Practice problems on a nanobody against the FaeA/PapI family transcriptional regulator from Escherichia

Target, the FaeA/PapI family transcriptional regulator: MKKNHSLIVRFLIAKKNIGVDNVSTREIADSIELTIYQARQQLEYLCQYGVVERISTERGRPTMWRIPC
Starting nanobody: QVQLVESGGGSVQAGGSLRLSCAASGYIYSVNVLGWFRQAPGKEREGVAALRIRDGRTYYADSVKGRFTVSLDNAKNTVYLQMNSLKPEDTALYYCAAAILLEPGVIDEDLVLYWGQGTQVTVSA

Structure prediction before any mutation:
């Protein structure tokens, strides 16, 4: 469970290092082999603690996540 | 890209003191906690002390409360572990750790992003 928290953060750091700041829940889920539901649960927890940020999106667009600056 | 370099380990007699240092360098995303783990021979690695960077809140393992103090020097990007009243059971390899968060009452190594290489502390009777 908490291993998934660190895996998500490492993935987002890797993406940020190549210039990609905003990552969808689906891409995160795929990267660490979680269902979208499982990934969202993990991301909501990390967001609650200020570890990641949820990005407000336009209607019809997927929820995006990033490492806070 | 993040490097943690420990120093200050050594040998000391029981009742003595040591101060460990850990210099952090590089670009550190999502590191919100700095802390110390230790691993004694034949035992699993355990959390010893942690400090939340944002507000300086600290946590200590019960076995070291009142004897060990963790602190941070932001100007030098260096975290310290002051170890007083050392006992032979404190003998271990001490690791600096950088973690994504600190939950109340828990220093969980699954939340650690970066580890130092470790510095040996040996306490003789």
């Amino acid at each position: 469970m908490k291993k998934n928290h660190s895996l998500i953060v490492r993935f987002l750091i890797a993406k940020k290092n190549i210039g990609v700041d905003n990552v969808s829940t689906r891409e995160i889920a795929d990267s660490i082999e979680l269902t979208i539901y499982q990934a969202r649960q993990q991301l909501e927890y990390l967001c609650q603690y200020g570890v990641v940020e949820r990005i407000s999106t336009e209607r019809g667009r997927p929820t995006m996540w990033r490492i806070p600056c | 890209q993040v490097q943690l370099v420990e120093s200050g380990g050594g040998s000391v007699q029981a009742g003595g003191s040591l101060r460990l240092s850990c210099a952090a360098s590089g670009y550190i995303y999502s590191v919100n906690v700095l802390g110390w783990f230790r691993q004694a021979p034949g035992k699993e690695r355990e959390g010893v002390a942690a400090l939340r960077i944002r507000d300086g809140r600290t946590y200590y393992a019960d076995s070291v409360k009142g004897r060990f103090t963790v602190s941070l020097d932001n100007a030098k990007n260096t975290v310290y572990l002051q170890m007083n009243s050392l006992k032979p059971e404190d003998t271990a390899l001490y690791y600096c750790a950088a973690a994504i968060l600190l939950e109340p009452g828990v220093i969980d190594e699954d939340l650690v992003l970066y580890w130092g290489q470790g510095t040996q502390v040996t306490v003789s009777a």
Every structure and every binding verdict below is computed, not measured at the bench. Residues are numbered sequentially along each chain as shown.

After Tyr29Gln and Leu113Glu, how well does this binder bind?
Result: Probably less well than before, by a large predicted margin. In the starting design, Tyr29 in CDR1 packs against the target's Ile13, Lys16 and Ile67. Leu113 in CDR3 packs against the target's Ser6, Val9 and Arg10, and its backbone hydrogen-bonds to Arg10. With both substitutions, the model finds no dependable placement for the binder. A likely reason is that Glu113 puts a charge where a greasy side chain met Val9. The starting design remains the working design.

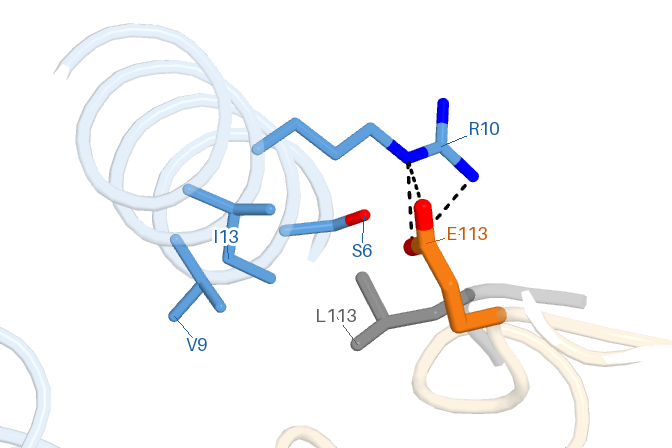
Leu113Glu in close-up, with the old side chain in gray, the new one in orange and the target's Ser6, Val9, Arg10 and Ile13 in blue. In every panel, a dashed line is a polar contact in that particular model; the discussion ignores those that don't recur across predictions.

If we introduced Pro104Arg and Leu111Pro, should we expect the binder to improve?
Result: No, expect a decline, and a large one. Both positions are in CDR3. Pro104 has no steady contact with the target, while Leu111 packs against the target's Lys2. The modelled complex loses its reliable arrangement. Proline is rigid and can disturb a loop's path, which may be what happens at 111, though Arg104 could share the blame. The working design is unchanged.

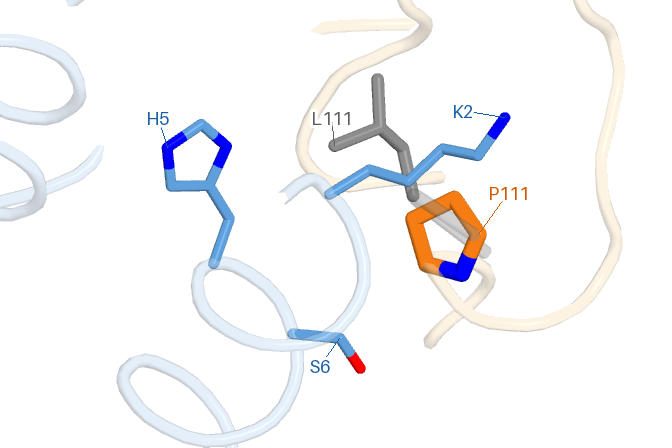
Leu111Pro in close-up, with the target's Lys2, His5 and Ser6.

Kindly let me know what you would expect Tyr27Phe and Leu113Tyr to do to the strength of binding, if anything.
Result: Probably weaken it, severely. Tyr27 in CDR1 makes no steady contact, so its contacts offer no explanation. Leu113 is the one touching the target, at Ser6, Val9 and Arg10, and the prediction no longer places it with any certainty. Perhaps tyrosine is too bulky for the space leucine fills. The working design keeps Tyr27 and Leu113.

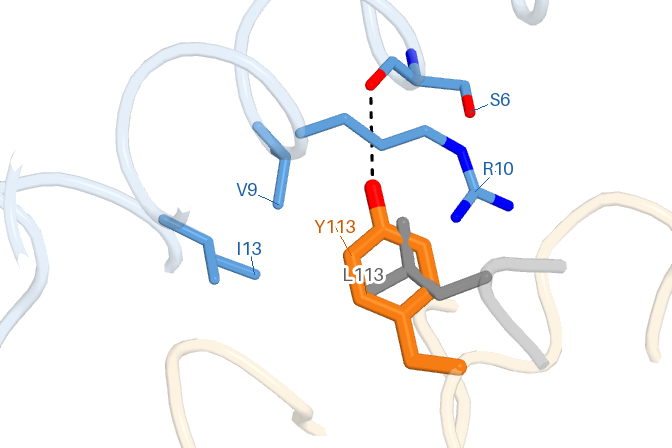
Leu113Tyr in close-up, with the target's Ser6, Val9, Arg10 and Ile13.

How would you describe the impact of Leu101Met, Leu111Gln and Leu113Glu on binding?
Result: Negative, most likely, and strongly so. These three CDR3 leucines each cover a different patch of the target: Leu101 lies on Tyr49, Leu111 on Lys2, and Leu113 on Ser6, Val9 and Arg10. None of the replacements has a trustworthy modelled position. The charge of Glu113 beside Val9 is a plausible cause, but the trio cannot be separated. All three leucines stay.

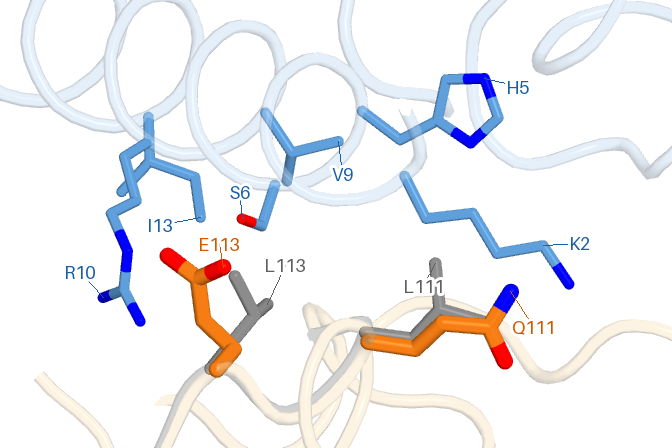
Leu113Glu and Leu111Gln laid onto the earlier design's pose, with the target's Lys2, His5, Ser6, Val9, Arg10 and Ile13.

Should Ser30Gly and Ile100Phe be avoided?
Result: No, the pair is predicted to boost binding, and by a lot. Ile100 in CDR3 packs against the target's His5 and Val9; Phe100 keeps those and adds Ser6, Leu46 and Val51. In CDR1, Ser30 only grazes Val9, Val51 and Ile67, and Gly30 only grazes Ile13 and Ile67. Leu101 also gains packing on Tyr45, while Tyr29 gives up Ile67. The larger aromatic ring probably helps by covering more surface, though Gly30 may contribute. Both substitutions are carried forward.

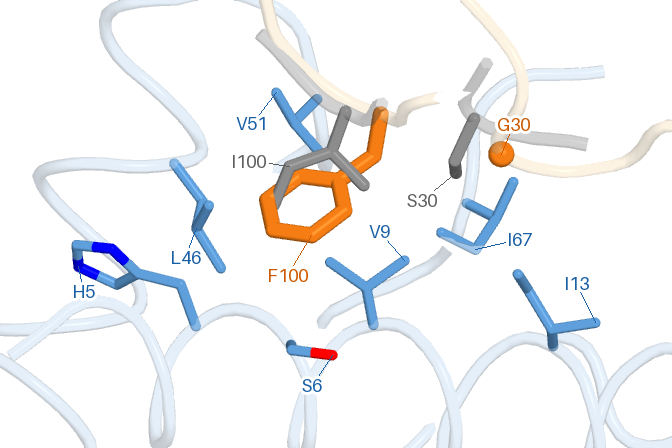
Ile100Phe and Ser30Gly in close-up, with the target's His5, Ser6, Val9, Ile13, Leu46, Val51 and Ile67.

Which better describes the Gly30Trp, Val31Pro and Phe100Leu variant: a stronger binder than the working design, or a weaker one?
Result: A weaker one, by a wide predicted margin. Gly30 makes only light contact with Ile13 and Ile67, and its CDR1 neighbor Val31 makes no steady contact. Phe100 has the broad packing just described. The model cannot settle on where any of the three new residues goes. A bulky tryptophan in glycine's place may simply not fit, but the other two changes could matter as well. The working design retains Gly30, Val31 and Phe100.

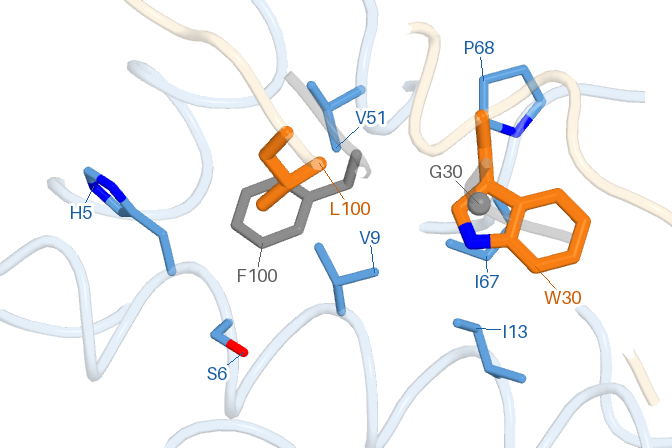
Phe100Leu and Gly30Trp in close-up, with the target's His5, Ser6, Val9, Ile13, Val51, Ile67 and Pro68.

After Tyr29Ser, Phe100Ser and Tyr114Arg, how well does this binder bind?
Result: Probably far less well than before. Tyr29 packs against Ile13 and Lys16, Phe100 against His5, Ser6, Val9, Leu46 and Val51, and Tyr114, at the end of CDR3, only brushes Ile13. After the changes, no binding arrangement can be relied on. Serine is small and polar, so it presumably cannot replace the surface that two aromatic rings covered. None of the three is adopted.

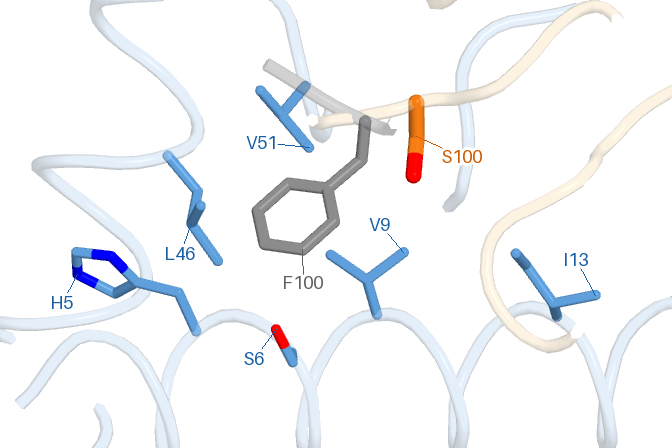
Phe100Ser in close-up, with the target's His5, Ser6, Val9, Ile13, Leu46 and Val51.

If we introduced Phe100Trp, Glu103Tyr and Asp108Tyr, should we expect the binder to improve?
Result: No, expect a steep decline. Glu103 in CDR3 forms a salt bridge with the target's Lys2 and a hydrogen bond to Tyr45. Asp108 sits lightly against Lys2, and Phe100 packs broadly. The replacements have no well-defined position in the model. Removing two negative charges near a lysine is a reasonable suspect, although Trp100 may also be too large. The working design carries on without them.

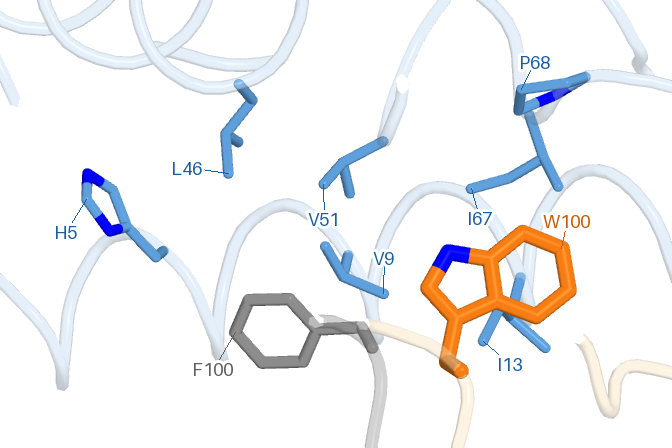
Phe100Trp in close-up, with the target's His5, Val9, Ile13, Leu46, Val51, Ile67 and Pro68.

Kindly let me know what you would expect Tyr29Val, Asp110Gln and Leu113Phe to do to the strength of binding, if anything.
Result: Probably weaken it, and greatly. Tyr29 packs against Ile13 and Lys16. Asp110 in CDR3 packs against Lys2. Leu113 now lies on Val9, Arg10 and Ile13, with its backbone still hydrogen-bonded to Arg10. The prediction loses track of all three. Gln110 lacks the negative charge that suits Lys2, which may be part of the cause. The original residues stay.

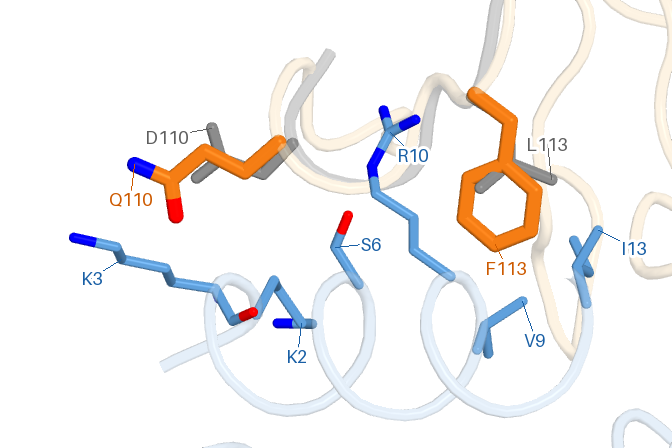
Leu113Phe and Asp110Gln laid onto the earlier design's pose, with the target's Lys2, Lys3, Ser6, Val9, Arg10 and Ile13.

How would you describe the impact of Asn32Tyr and Asp110Tyr on binding?
Result: Negative, most likely, with a large drop. Here the new contacts can be seen. Asn32 in CDR1 grazes Val51, whereas Tyr32 packs against it and its side chain hydrogen-bonds to Val51's backbone. Asp110 packs against Lys2, whereas Tyr110 has only slight contact with Lys2 and Ser6. The gain at 32 evidently does not rescue the pair, perhaps because the negative charge beside Lys2 is gone. Neither substitution is kept.

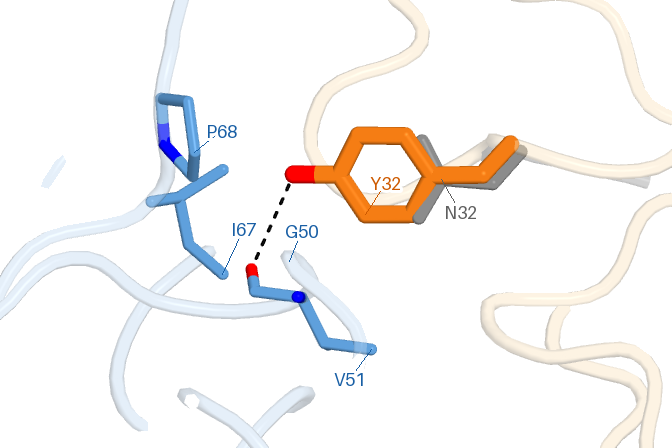
Asn32Tyr in close-up, with the target's Gly50, Val51, Ile67 and Pro68.

Should Gly30Trp and Phe100Ile be avoided?
Result: Yes, predicted binding drops sharply. Gly30 only skims Ile13 and Ile67, while Phe100 packs against His5, Ser6, Val9, Leu46 and Val51. The model gives neither new side chain a credible position. Trp30 is much larger than the glycine it replaces, so crowding is a fair guess, but Ile100 arrived with it and cannot be cleared here. The working design still has Gly30 and Phe100.

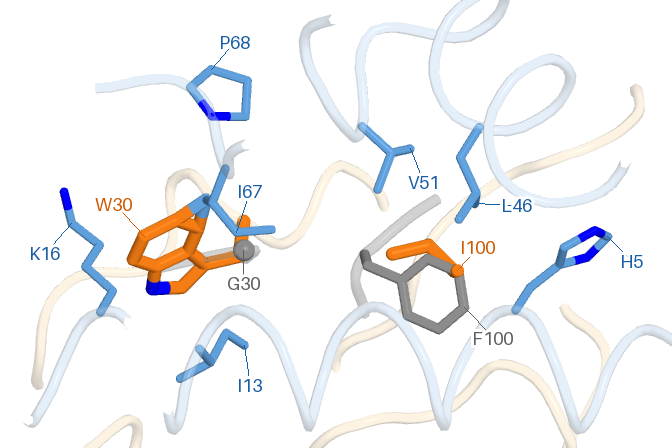
Phe100Ile and Gly30Trp in close-up, with the target's His5, Ile13, Lys16, Leu46, Val51, Ile67 and Pro68.

Which better describes the Tyr29Pro, Leu113Gln and Tyr114Lys variant: a stronger binder than the working design, or a weaker one?
Result: A weaker one, by a large predicted margin. Tyr29 packs on Ile13 and Lys16, Leu113 on Val9, Arg10 and Ile13, and Tyr114 just reaches Ile13. Once changed, they leave the modelled complex without a firm arrangement. Polar Gln113 probably suits Val9 and Ile13 less well than leucine does, but the three changes came together. The working design is left alone.

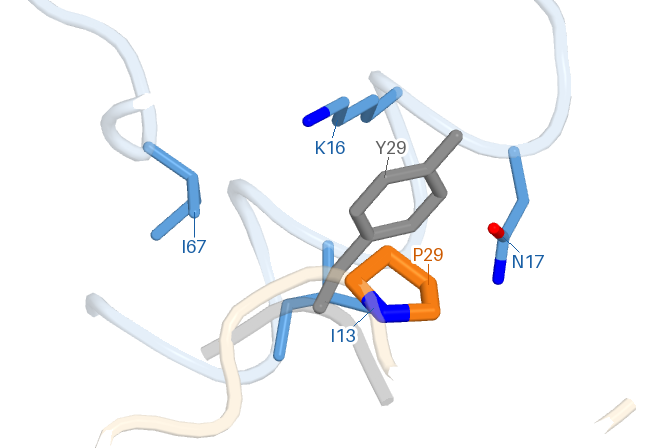
Tyr29Pro in close-up, with the target's Ile13, Lys16, Asn17 and Ile67.

After Asp108Asn and Leu113Arg, how well does this binder bind?
Result: Probably much less well than before. Asp108 lightly touches Lys2, and Leu113 packs against Val9, Arg10 and Ile13. Neither replacement can be placed with assurance. Arg113 would bring a positive charge up to the target's own Arg10, and like charges repel, which may explain much of the loss. Asp108 and Leu113 remain.

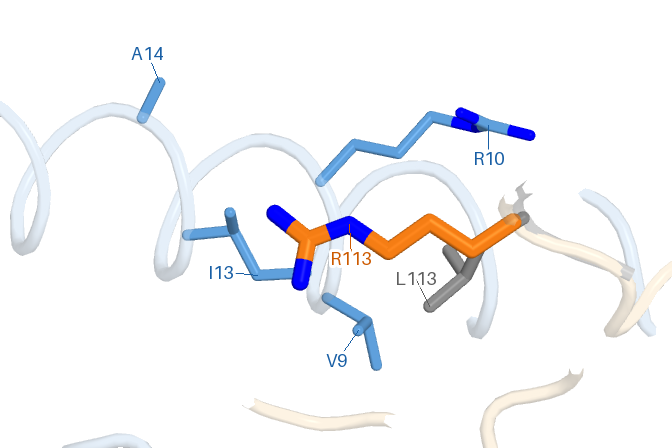
Leu113Arg laid onto the earlier design's pose, with the target's Val9, Arg10, Ile13 and Ala14.

If we introduced Tyr27His, Leu102Ile and Pro104Gly, should we expect the binder to improve?
Result: Yes, improvement expected. Position 27 is in CDR1 and the other two are in CDR3, and none touches the target steadily before or after. Elsewhere, Leu101 loses its packing on Tyr45 and Asp110 its packing on Lys2. The contacts therefore do not explain the gain. All three substitutions join the working design.

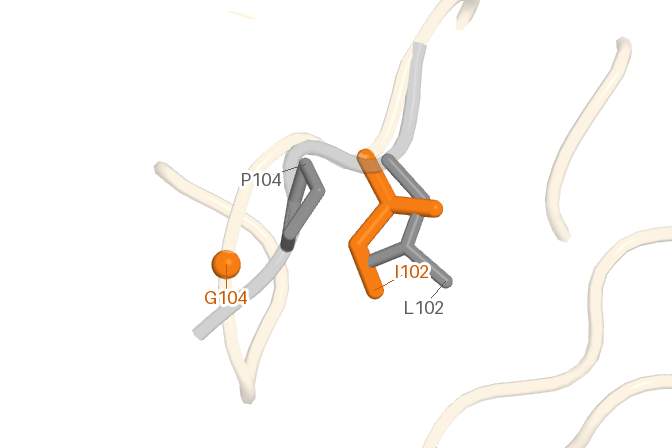
Pro104Gly and Leu102Ile in close-up, with no target residue near enough to be drawn.

Kindly let me know what you would expect Tyr29Pro and Leu111His to do to the strength of binding, if anything.
Result: Probably nothing much. Pro29 keeps the packing on Lys16 but loses Ile13. Leu111 packs against Lys2, while His111 only grazes His5. Asp110 gains a backbone hydrogen bond to Ser6, but Glu103 loses its salt bridge with Lys2 and Asp108 its packing there. Gains and losses may roughly cancel. The working design keeps Tyr29 and Leu111.

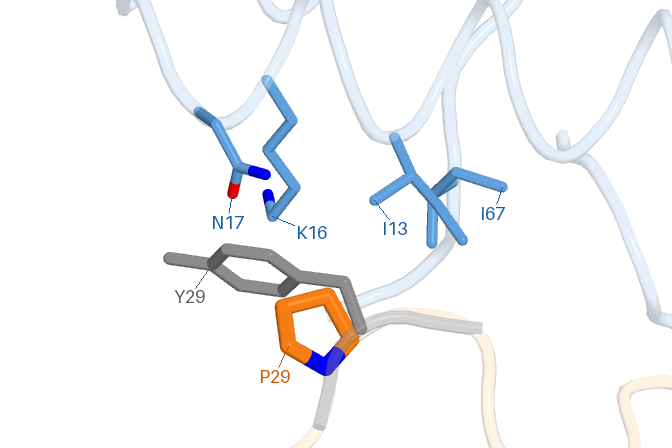
Tyr29Pro in close-up, with the target's Ile13, Lys16, Asn17 and Ile67.

How would you describe the impact of Tyr29Ile, Glu103Val and Asp110Ile on binding?
Result: Negative, most likely, and heavily so. Tyr29 packs on Ile13 and Lys16, Glu103 pairs with Lys2 and hydrogen-bonds to Tyr45, and Asp110 lightly touches Lys2 and Ser6. The model offers no convincing position for the replacements. Two acids near Lys2 have become uncharged, which is the likeliest complaint. The working design does not take them up.

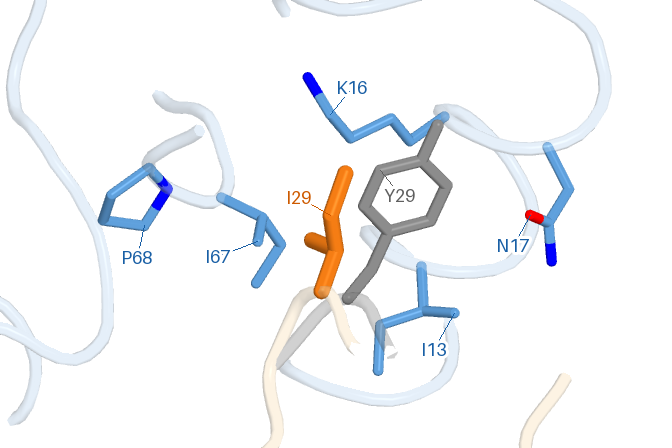
Tyr29Ile laid onto the earlier design's pose, with the target's Ile13, Lys16, Asn17, Ile67 and Pro68.

Should His27Tyr, Val31Pro and Phe100Val be avoided?
Result: Yes, predicted binding falls a long way. Positions 27 and 31 make no steady contact before or after. Phe100 packs against His5, Ser6, Val9 and Val51, but Val100 reaches only Val9 and Val51. The whole binder shifts, and both Tyr29 and Leu113 lose Ile13. Valine may be too small to fill the site, though Pro31 could also be disruptive. His27, Val31 and Phe100 stay.

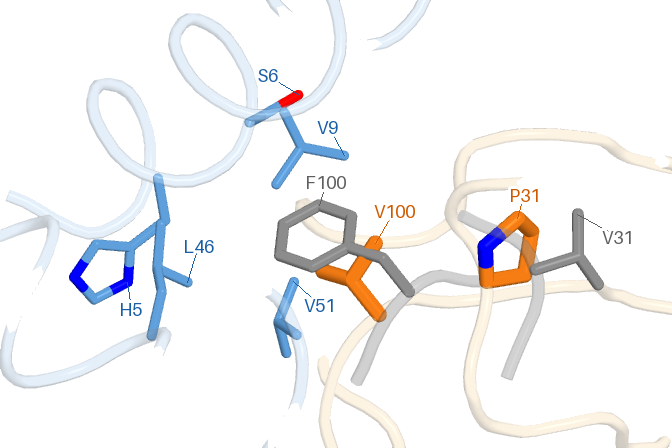
Phe100Val and Val31Pro in close-up, with the target's His5, Ser6, Val9, Leu46 and Val51.

Which better describes the Phe100Ile, Val106Arg and Leu111His variant: a stronger binder than the working design, or a weaker one?
Result: A stronger binder, by prediction. Ile100 keeps His5 and Val9 but gives up Ser6 and Val51. Arg106, in CDR3, makes no steady contact, as Val106 did not. His111 packs against Lys2 and His5 and hydrogen-bonds to His5. Asp110 gains packing on Lys2 and Lys3 and a backbone hydrogen bond to Ser6, while Val112 loses its backbone hydrogen bond to Arg10 and Leu113 loses Ile13. The new polar contact at His111 plausibly helps. All three are adopted.

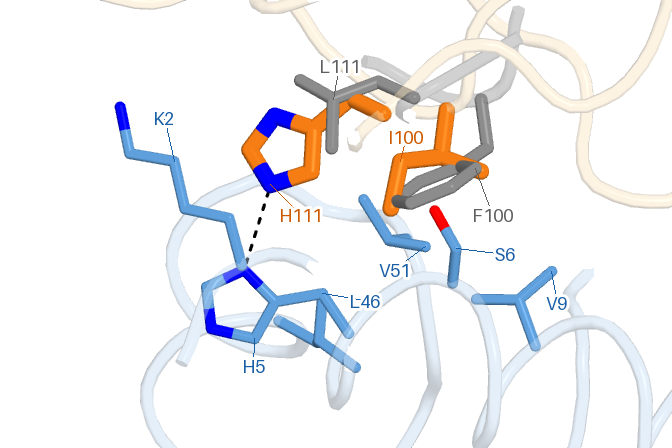
Phe100Ile and Leu111His in close-up, with the target's Lys2, His5, Ser6, Val9, Leu46 and Val51.

This last variant is the overall best, predicted to bind far better than the start. It differs by Tyr27His, Ser30Gly, Leu102Ile, Pro104Gly, Val106Arg and Leu111His, with position 100 back to isoleucine.
Final design: QVQLVESGGGSVQAGGSLRLSCAASGHIYGVNVLGWFRQAPGKEREGVAALRIRDGRTYYADSVKGRFTVSLDNAKNTVYLQMNSLKPEDTALYYCAAAILIEGGRIDEDHVLYWGQGTQVTVSA

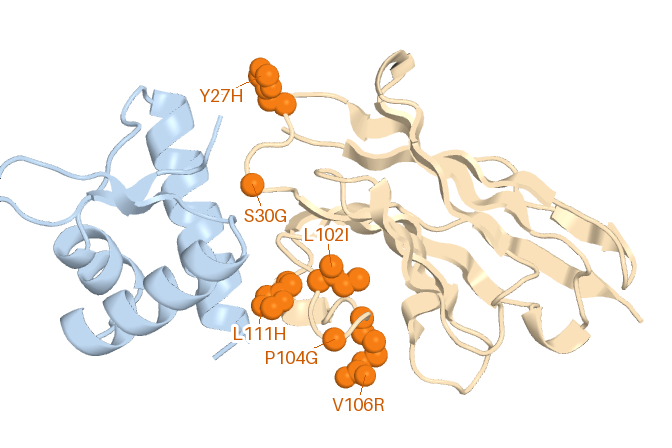
The whole final complex, with the target in pale blue, the binder in pale orange, and the side chains that differ from the start as orange spheres.

What does this target want from a binder? The predictions favor a CDR3 that carries most of the interface. Substitutions always came in groups, so each lesson is tentative. Position 113 favors leucine beside Ser6 and Arg10: charged, polar and aromatic replacements all came with large predicted losses. Position 100 wants a greasy side chain against His5 and Val9; phenylalanine and isoleucine each appear in improved designs, but isoleucine also appears in a failed one beside Trp30. Acids at 103, 108 and 110 suit the target's Lys2, and every variant replacing one is predicted to be much weaker. At 111, histidine can engage Lys2 and His5, though it was neutral when paired with Pro29; proline and glutamine came with losses. In CDR1, Tyr29 is the safer choice against Lys16, and glycine at 30 is favored over tryptophan. Avoid Pro31, which appears only in much weaker variants. Finally, positions 27, 102, 104 and 106 improve predictions without steady contacts, so a contact list alone does not explain everything.